Designing a minibinder for the phosphatase KdsC

A helical glutamate stands out at this site on KdsC, the 3-deoxy-D-manno-octulosonate 8-phosphate phosphatase of Pseudomonadota, placing a negative charge beside a patch of alanine, leucine and isoleucine. The binder was a helical protein of 69 residues. All the structures and binding outcomes described here came from computation, and none was measured.

Target sequence: MTTAQNRAAHIRLLVLDVDGVLTDGRIYYGNNGEELKAFNIKDGLGIKLLQGAGVSVAIITGRQSEIVARRARELGITEVIQGREDKRQALLELCQGSELTVQDCAYMGDDLPDLGAIIAAGLGMTVADGSAAVREAADWVSSLNGGCGAVREACEFILSARDEWSSVAAGYAL

Starting binder: SEEEKEKLTDEIQDDLVEAAILIAGSDNPELRKEFVKLLREFKDEDLSIEQKKELLEDVRNLKEEIISQ

Computed backbone of the complex, before any changes:
């Protein structure tokens, strides 16, 4: 088992950035003040499977968006922290009201604002197209890009490290 | 004290963030190995105050070596 696998086996909470992680990092603006985000449907199933195995999921994002709040509700994500660029501090605050420490958390981010949280978390995670500094600091780097299944890959990695992936696979077999 | 441990932890984390940015621009595989080693020490161990002080110095020395490349 790798160091990342050993860390993933103990994770109780996966904390996700949004832009560049759940999305591909593109920002879509319309001329009438519209904003759009594109999420990956496979990431959504991955999150639901992880929650079904008893690992909670939370969001910390530097932006403020009702689109993010809507997606979180769809996925049963109740801890959503928006408007916070200070990701390490937000992660610490999220842990303070629970029986968790940062060592119980995986944090998945893609850029410089995420470095402090990635280093502080028990399992620091990033995406294949994350910044070079984040890829150097992470314990685990996806093979897929943000918004293109990287979060699904992270969910499968955590489930596998907890010996829970084969049980999920059996549920889809005869 | 616990306050001293927390202060040292914060300082180490800040210096590791800076080291990660610096190492991303470096071509030196030995400095990368040192960065990974120090990061693992920080994350894998319940360090005493004295061990945290030593780790802080090691991270700062690594930063200096990367800059002087």
């Amino acid at each position: 088992m790798t160091t990342a696998q050993n860390r993933a086996a103990h994770i109780r909470l996966l904390v996700l950035d949004v832009d560049g992680v759940l999305t591909d990092g593109r920002i879509y603006y319309g001329n009438n003040g519209e904003e759009l985000k594109a999420f990956n449907i496979k990431d959504g199933l991955g999150i639901k499977l992880l929650q079904g195995a008893g690992v909670s999921v939370a969001i910390i994002t530097g932006r403020q968006s009702e689109i993010v709040a809507r997606r979180a509700r769809e996925l049963g994500i109740t801890e959503v922290i928006q408007g916070r660029e200070d990701k390490r501090q937000a992660l610490l605050e999220l842990c303070q009201g629970s029986e968790l420490t940062v060592q119980d958390c995986a944090y998945m981010g893609d850029d410089l604002p995420d470095l402090g949280a990635i280093i502080a978390a028990g399992l620091g995670m990033t995406v294949a197209d994350g910044s070079a500094a984040v890829r150097e600091a992470a314990d685990w780097v996806s093979s897929l890009n943000g918004g293109c299944g990287a979060v699904r890959e992270a969910c499968e990695f955590i489930l596998s490290a907890r010996d829970e992936w084969s049980s999920v696979a059996a549920g889809y077999a005869l | 004290s616990e306050e001293e441990k927390e202060k040292l932890t914060d300082e180490i984390q800040d210096d590791l963030v800076e080291a990660a940015i610096l190492i991303a621009g470096s071509d030196n595989p030995e400095l990368r190995k040192e960065f990974v080693k120090l990061l693992r020490e920080f994350k894998d161990e319940d360090l005493s105050i004295e061990q945290k002080k030593e780790l802080l110095e090691d991270v700062r020395n690594l930063k200096e070596e990367i800059i002087s490349q």

That glutamate, Glu136, met the starting binder's Ile23, Arg32 and Phe35. The binder's first two helices covered the target's Leu112, Leu115, Ile119, Ala132, Ala133 and Ala137, and made polar contacts with its Arg7, Arg88 and Asp139. Each design was made from the running best and compared with it.

Design 1. Val36→Lys changed a position on the binder's second helix that had no lasting contact with the target. With this swap, the predicted verdict for binding was improvement. The lysine formed a salt bridge with the target's Glu136 and a hydrogen bond to that residue's backbone. A long, positively charged side chain could apparently reach partners that valine could not. Lys36 was carried forward in the new running best.

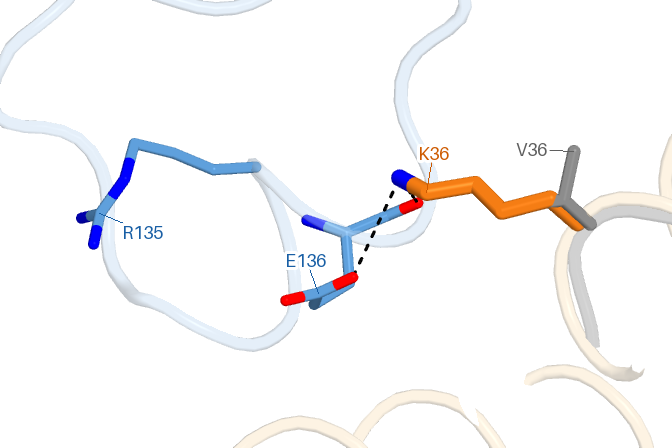
Val36→Lys beside the target's Arg135 and Glu136, with the old side chain in gray, the new one in orange and target residues in blue. Here and below, any dashes link polar atoms that lie close in one sampled model; some don't hold up in repeat predictions, and the text doesn't count them.

Design 2. Ala20→Ile enlarged a first-helix residue that only grazed the target's Leu115, Ala133 and Ala137. With isoleucine in the binder, binding was predicted to weaken. Ile20 settled against Leu115, Ala133 and Glu136, but the binder's Ile23 and Phe35 both lost their packing against Glu136. The larger side chain probably gained its contacts at its neighbors' expense, and Ala20 stayed.

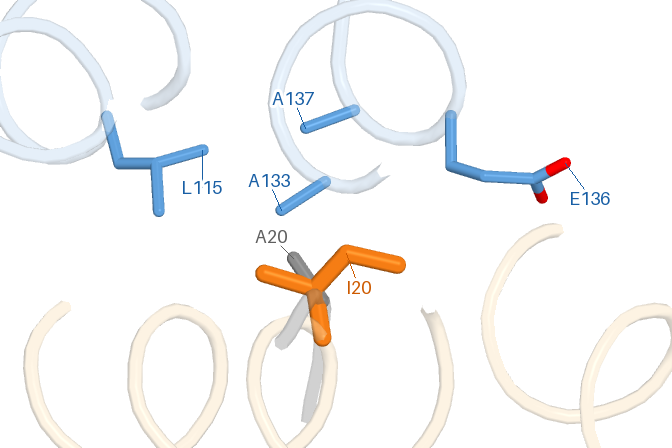
Ala20→Ile among the target's Leu115, Ala133, Glu136 and Ala137.

Design 3. Ala20→Ile/Glu57→Ala paired the same swap at the lightly touching alanine with one on the third helix, where Glu57 had no regular target partner. When both entered the running best, modelled binding was weakened. Ala57 made no lasting contact either, and Ile20 sat as before. The binder's Lys43 gained a hydrogen bond to the target's Ile119 backbone, but Ile23 again left Glu136, and Phe35 left both Glu136 and Ala137. The distant swap did not appear to relieve the crowding, and neither was kept.

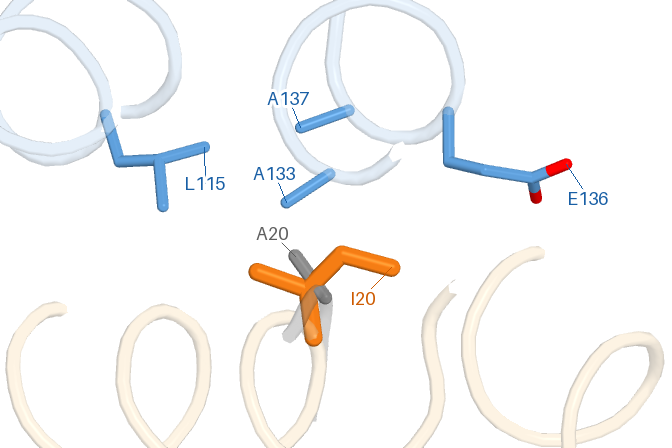
Ala20→Ile near the target's Leu115, Ala133, Glu136 and Ala137.

Design 4. Ala20→Val/Phe35→Arg altered that alanine along with the second-helix phenylalanine that lay against the target's Glu136 and Ala137. Once these swaps were made, the computed interaction was severely undermined. Val20 touched Leu115, Ala133, Glu136 and Ala137, while Arg35 formed a salt bridge and a hydrogen bond with Glu136 but did not cover Ala137. Along the first helix, Gln13 moved its hydrogen bond from the target's Arg88 to the Gly116 backbone, Asp10 replaced Asp14 as Arg88's salt-bridge partner, and Leu16 lost the target's Ile119. A shifted helix or the missing aromatic ring could have been responsible. The pair was dropped.

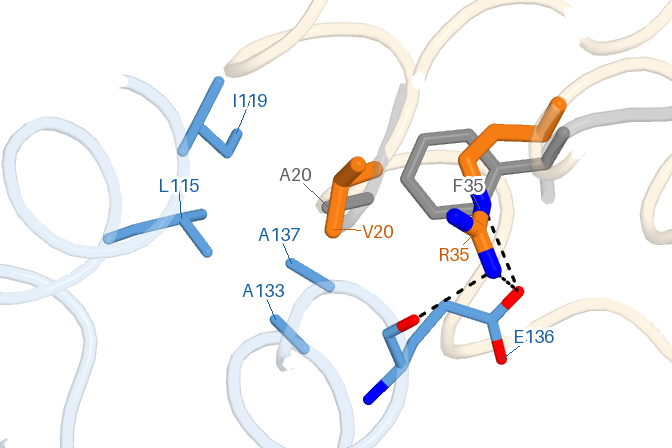
Ala20→Val/Phe35→Arg with the target's Leu115, Ile119, Ala133, Glu136 and Ala137.

Design 5. Ala20→Leu/Ile23→His changed the alanine and, one turn along, the isoleucine resting against the target's Glu136. The predicted verdict was a large impairment. Leu20 reached Leu115, Ala133 and Glu136, and His23 kept the Glu136 contact while adding a hydrogen bond. However, the binder's Ile21 came away from Leu112, Ala24 from Ala132, and Phe35 from Ala137. These scattered losses suggested that the surfaces no longer nested, although neither swap could be blamed alone. Both were discarded.

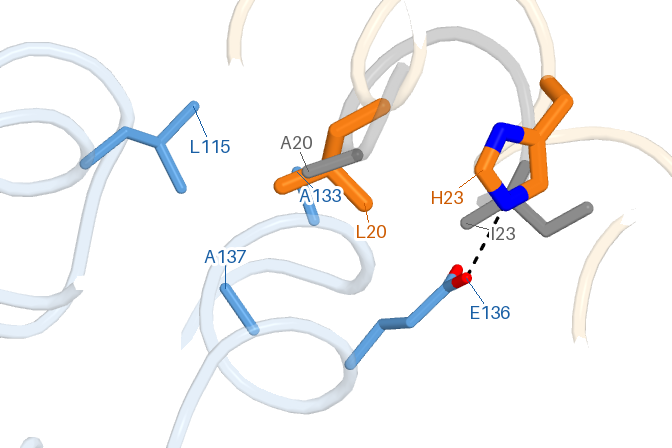
Ala20→Leu/Ile23→His facing the target's Leu115, Ala133, Glu136 and Ala137.

Design 6. Leu16→Ala/Ala20→Phe shrank a first-helix leucine that contacted the target's Ile119 and put a ring in place of the alanine grazing Leu115, Ala133 and Ala137. With these in the binder, binding was expected to weaken sharply. Ala16 still touched Ile119, and Phe20 lay against Ile119, Glu136 and Ala137. The binder's Phe35 lost Glu136 and Ala137, and Lys36 lost its hydrogen bond to the Glu136 backbone, though both Lys36 and Lys43 gained packing. The ring seemed to compete with Phe35 despite the trimming at position 16, and the running best stood.

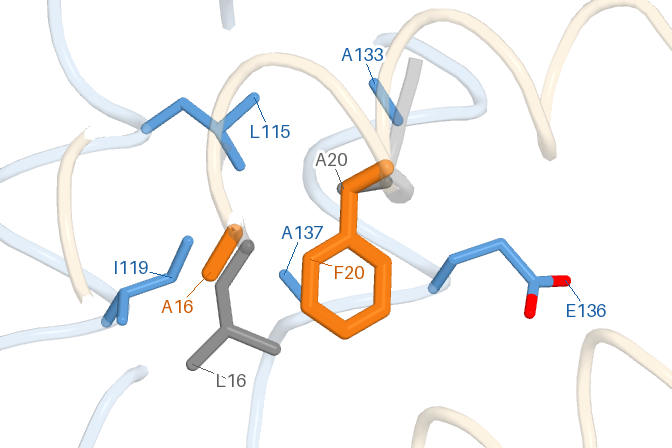
Leu16→Ala/Ala20→Phe with the target's Leu115, Ile119, Ala133, Glu136 and Ala137.

Design 7. Gln13→Tyr replaced a first-helix glutamine that leaned on the target's Arg88 and hydrogen-bonded to it. When tyrosine entered the running best, predicted binding was greatly weakened. Tyr13 spread across Arg88, Gly116 and Ile119 without that hydrogen bond. The binder's Val17 and Ala20 gained packing, and the Arg88 salt bridge passed from Asp14 to Asp10. The rigid ring may have reseated the helix, but the contacts did not account for so large a penalty. Gln13 stayed.

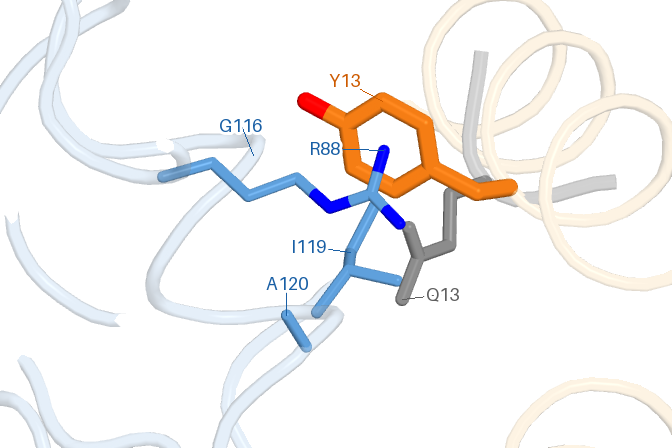
Gln13→Tyr beside the target's Arg88, Gly116, Ile119 and Ala120.

Design 8. Gln13→Arg/Lys43→Glu changed Arg88's glutamine partner and a second-helix lysine. That lysine lay against the target's Arg7, formed a salt bridge with Asp139, and hydrogen-bonded to the backbone of Ile118 and Ala121. Once both swaps were made, the modelled interaction was badly undermined. Arg13 reached Ile119 and Ala120 but put a positive charge beside Arg88, which lost its salt bridge to the binder's Asp14. Glu43 made a main-chain hydrogen bond to Arg7, but gave up the lysine's polar contacts and put a negative charge beside Asp139. Repulsion at either place could have contributed, and neither swap was kept.

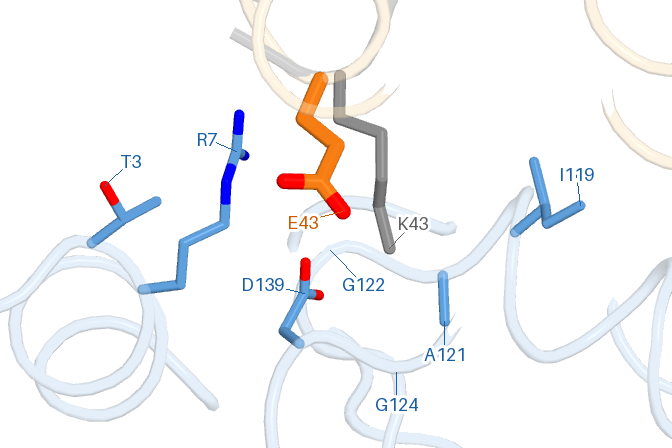
Lys43→Glu with target residues including Arg7, Ile119, Ala121 and Asp139.

Design 9. Asp10→Thr removed a first-helix charge that only brushed the target's Arg88. The computed verdict for binding was essentially no change. Thr10 brushed Arg88 just as lightly, suggesting that the position contributed little in this arrangement. The running best retained Asp10.

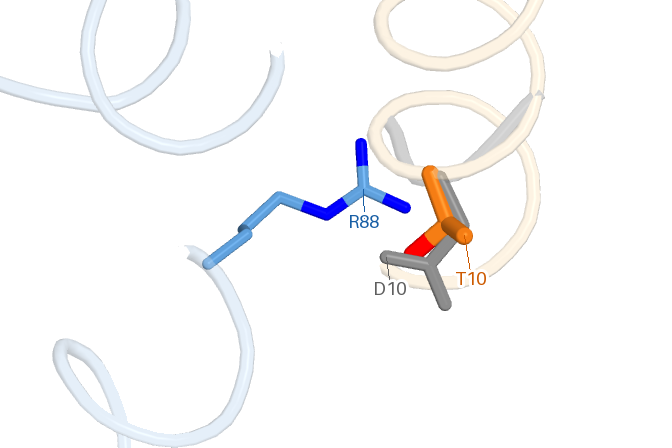
Asp10→Thr near the target's Arg88.

Design 10. Gln13→Tyr/Asp44→Gln replaced the glutamine bonded to Arg88 and the second-helix aspartate that formed a salt bridge with the target's Arg7. With these in the binder, binding was predicted to weaken. Tyr13 lay against Arg88 and Gly116, and Gln44 found no lasting partner. Asp10 again took over Asp14's salt bridge, and the binder's Ile21 lost Leu112. The penalty was milder than with tyrosine alone, which the contacts did not explain, so the value of Asp44 remained unclear. The pair was dropped.

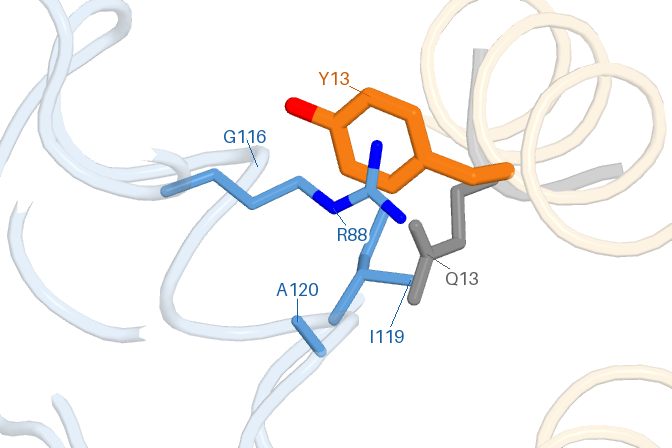
Gln13→Tyr with the target's Arg88, Gly116, Ile119 and Ala120.

Design 11. Ala24→Glu lengthened a first-helix residue seated against the target's Ala132 and Ala133. When it entered the running best, modelled binding was weakened. Glu24 kept both contacts and added a hydrogen bond to the Ala133 backbone, but the target's Glu136 lost its packing with Ile23 and its salt bridge with Lys36. A long, charged side chain probably suited this flat, nonpolar spot poorly. Ala24 stayed.

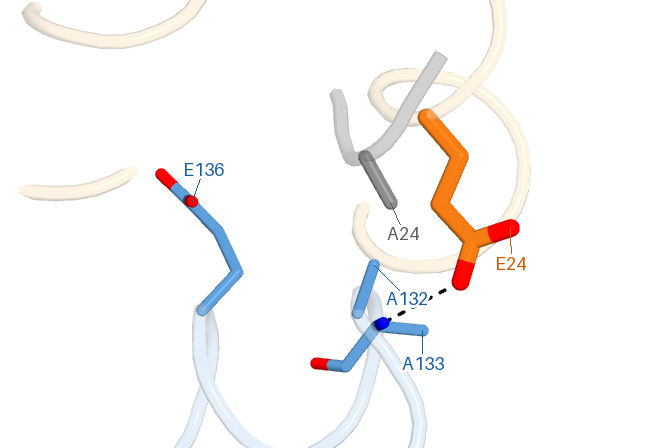
Ala24→Glu against the target's Ala132, Ala133 and Glu136.

Design 12. Gln13→Asn/Val17→Ser reduced two first-helix side chains, the glutamine bonded to the target's Arg88 and the valine resting on Leu115. Once they were swapped, the predicted interaction was strengthened. Asn13 lay against Arg88 and Ile119 and hydrogen-bonded to the Gly116 backbone, while Ser17 kept the Leu115 contact. The binder's Ile21 gained Ala133, and Lys43 added a hydrogen bond to the Ile119 backbone. Smaller side chains may have let the helix sit closer. Both swaps were carried forward in the new running best.

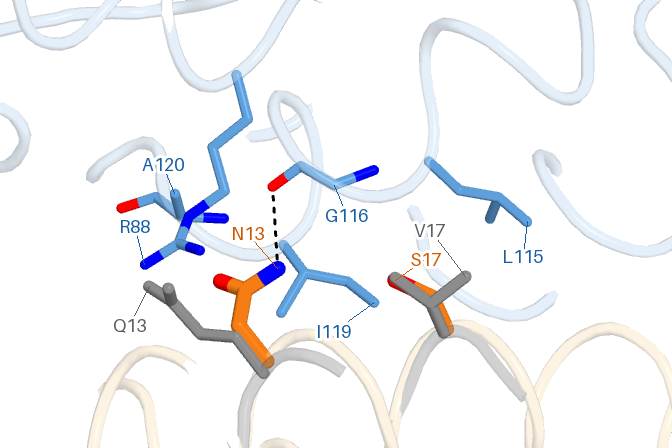
Gln13→Asn/Val17→Ser with the target's Arg88, Leu115, Gly116, Ile119 and Ala120.

Design 13. Asn13→Gln, with Ser17 retained, reverted the residue touching the target's Arg88, Gly116 and Ile119. The predicted verdict was impairment. Glutamine kept those contacts, including the Gly116 hydrogen bond, and reached Ala120. The binder's Ala20 gained packing against Leu115, but Ile21 lost Ala133. This isolated a preference for asparagine alongside Ser17, probably because of its shorter length, since both amides made the hydrogen bond. Asn13 stayed.

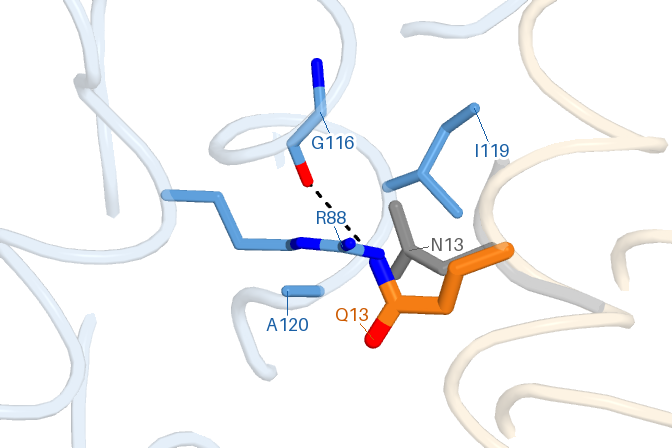
Asn13→Gln among the target's Arg88, Gly116, Ile119 and Ala120.

Design 14. Ala20→Met put a flexible side chain where alanine now skimmed the target's Leu115, Ala133, Glu136 and Ala137. With methionine in the binder, binding was expected to weaken greatly. Met20 pressed against those same residues and the binder's Lys36 gained packing against Glu136, but Ile21 lost Ala133, Ile23 lost Glu136, and Ala24 lost Ala132. Even flexible bulk seemed to prop the helix away from the target, and Ala20 was retained.

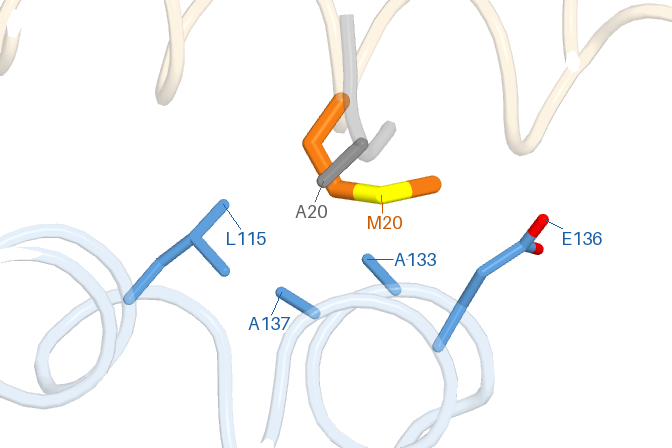
Ala20→Met facing the target's Leu115, Ala133, Glu136 and Ala137.

Design 15. Asn13→Glu introduced a charge where asparagine contacted the target's Arg88 and Ile119 and bonded to the Gly116 backbone. When it entered the running best, computed binding was weakened. Glu13 formed a salt bridge with Arg88 and touched Ala120, and the binder's Lys43 gained a main-chain hydrogen bond to Arg7, but position 13 lost Gly116 and Ile119. The charge pair apparently did not make up for asparagine's compact fit, and the swap was dropped.

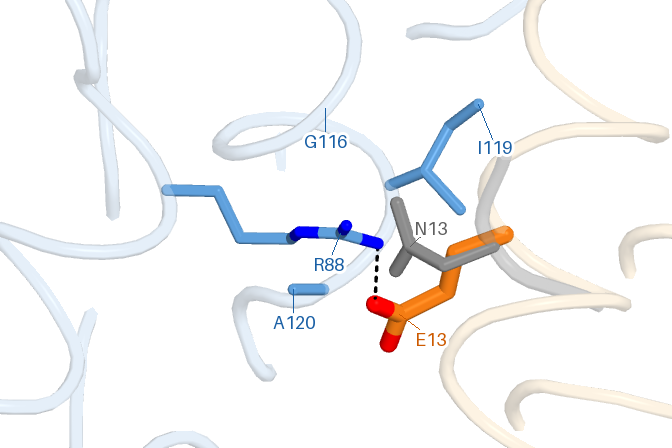
Asn13→Glu beside the target's Arg88, Gly116, Ile119 and Ala120.

The best overall was design 12, carrying Gln13→Asn/Val17→Ser/Val36→Lys. It was predicted to bind far better than the starting binder, and its interface was modelled with confidence.

Final binder: SEEEKEKLTDEINDDLSEAAILIAGSDNPELRKEFKKLLREFKDEDLSIEQKKELLEDVRNLKEEIISQ

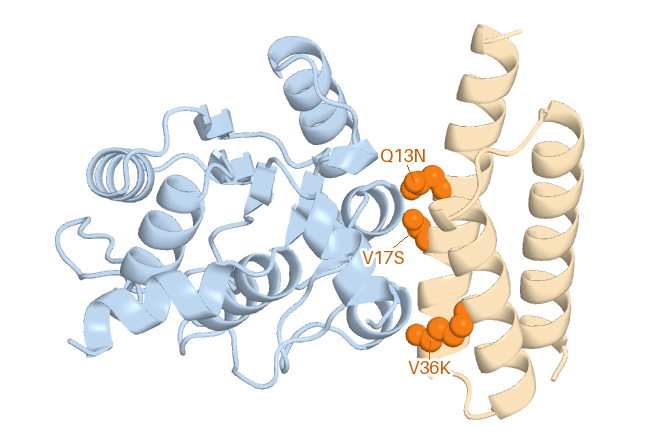
The final complex, with the target in pale blue, the binder in pale orange and the side chains that differ from the start as orange spheres.

For this target, the predictions favored a close-lying first helix with small side chains facing the surface. That meant asparagine at binder position 13, against the target's Arg88, Gly116 and Ile119, and alanines at 20 and 24, over the patch around Ala133. Serine at 17 was part of the best combination, though its own contribution was not isolated. The binder's Leu16, Ile21, Ile23, Phe35, Leu39 and Phe42 supplied the surrounding nonpolar contact.

The predictions also favored lysine at binder position 36, joining Arg32 at the target's Glu136. The best design kept Lys43 for Asp139 and the nearby backbone, with Asp10 and Asp44 paired to the target's Arg88 and Arg7, although threonine was tolerated at 10 in an earlier background. The changes to avoid, by these predictions, were added bulk at 20, glutamate at 24, longer or aromatic residues at 13, and probably like charges beside Arg88 or Asp139. A new contact tended not to pay when it displaced those around it.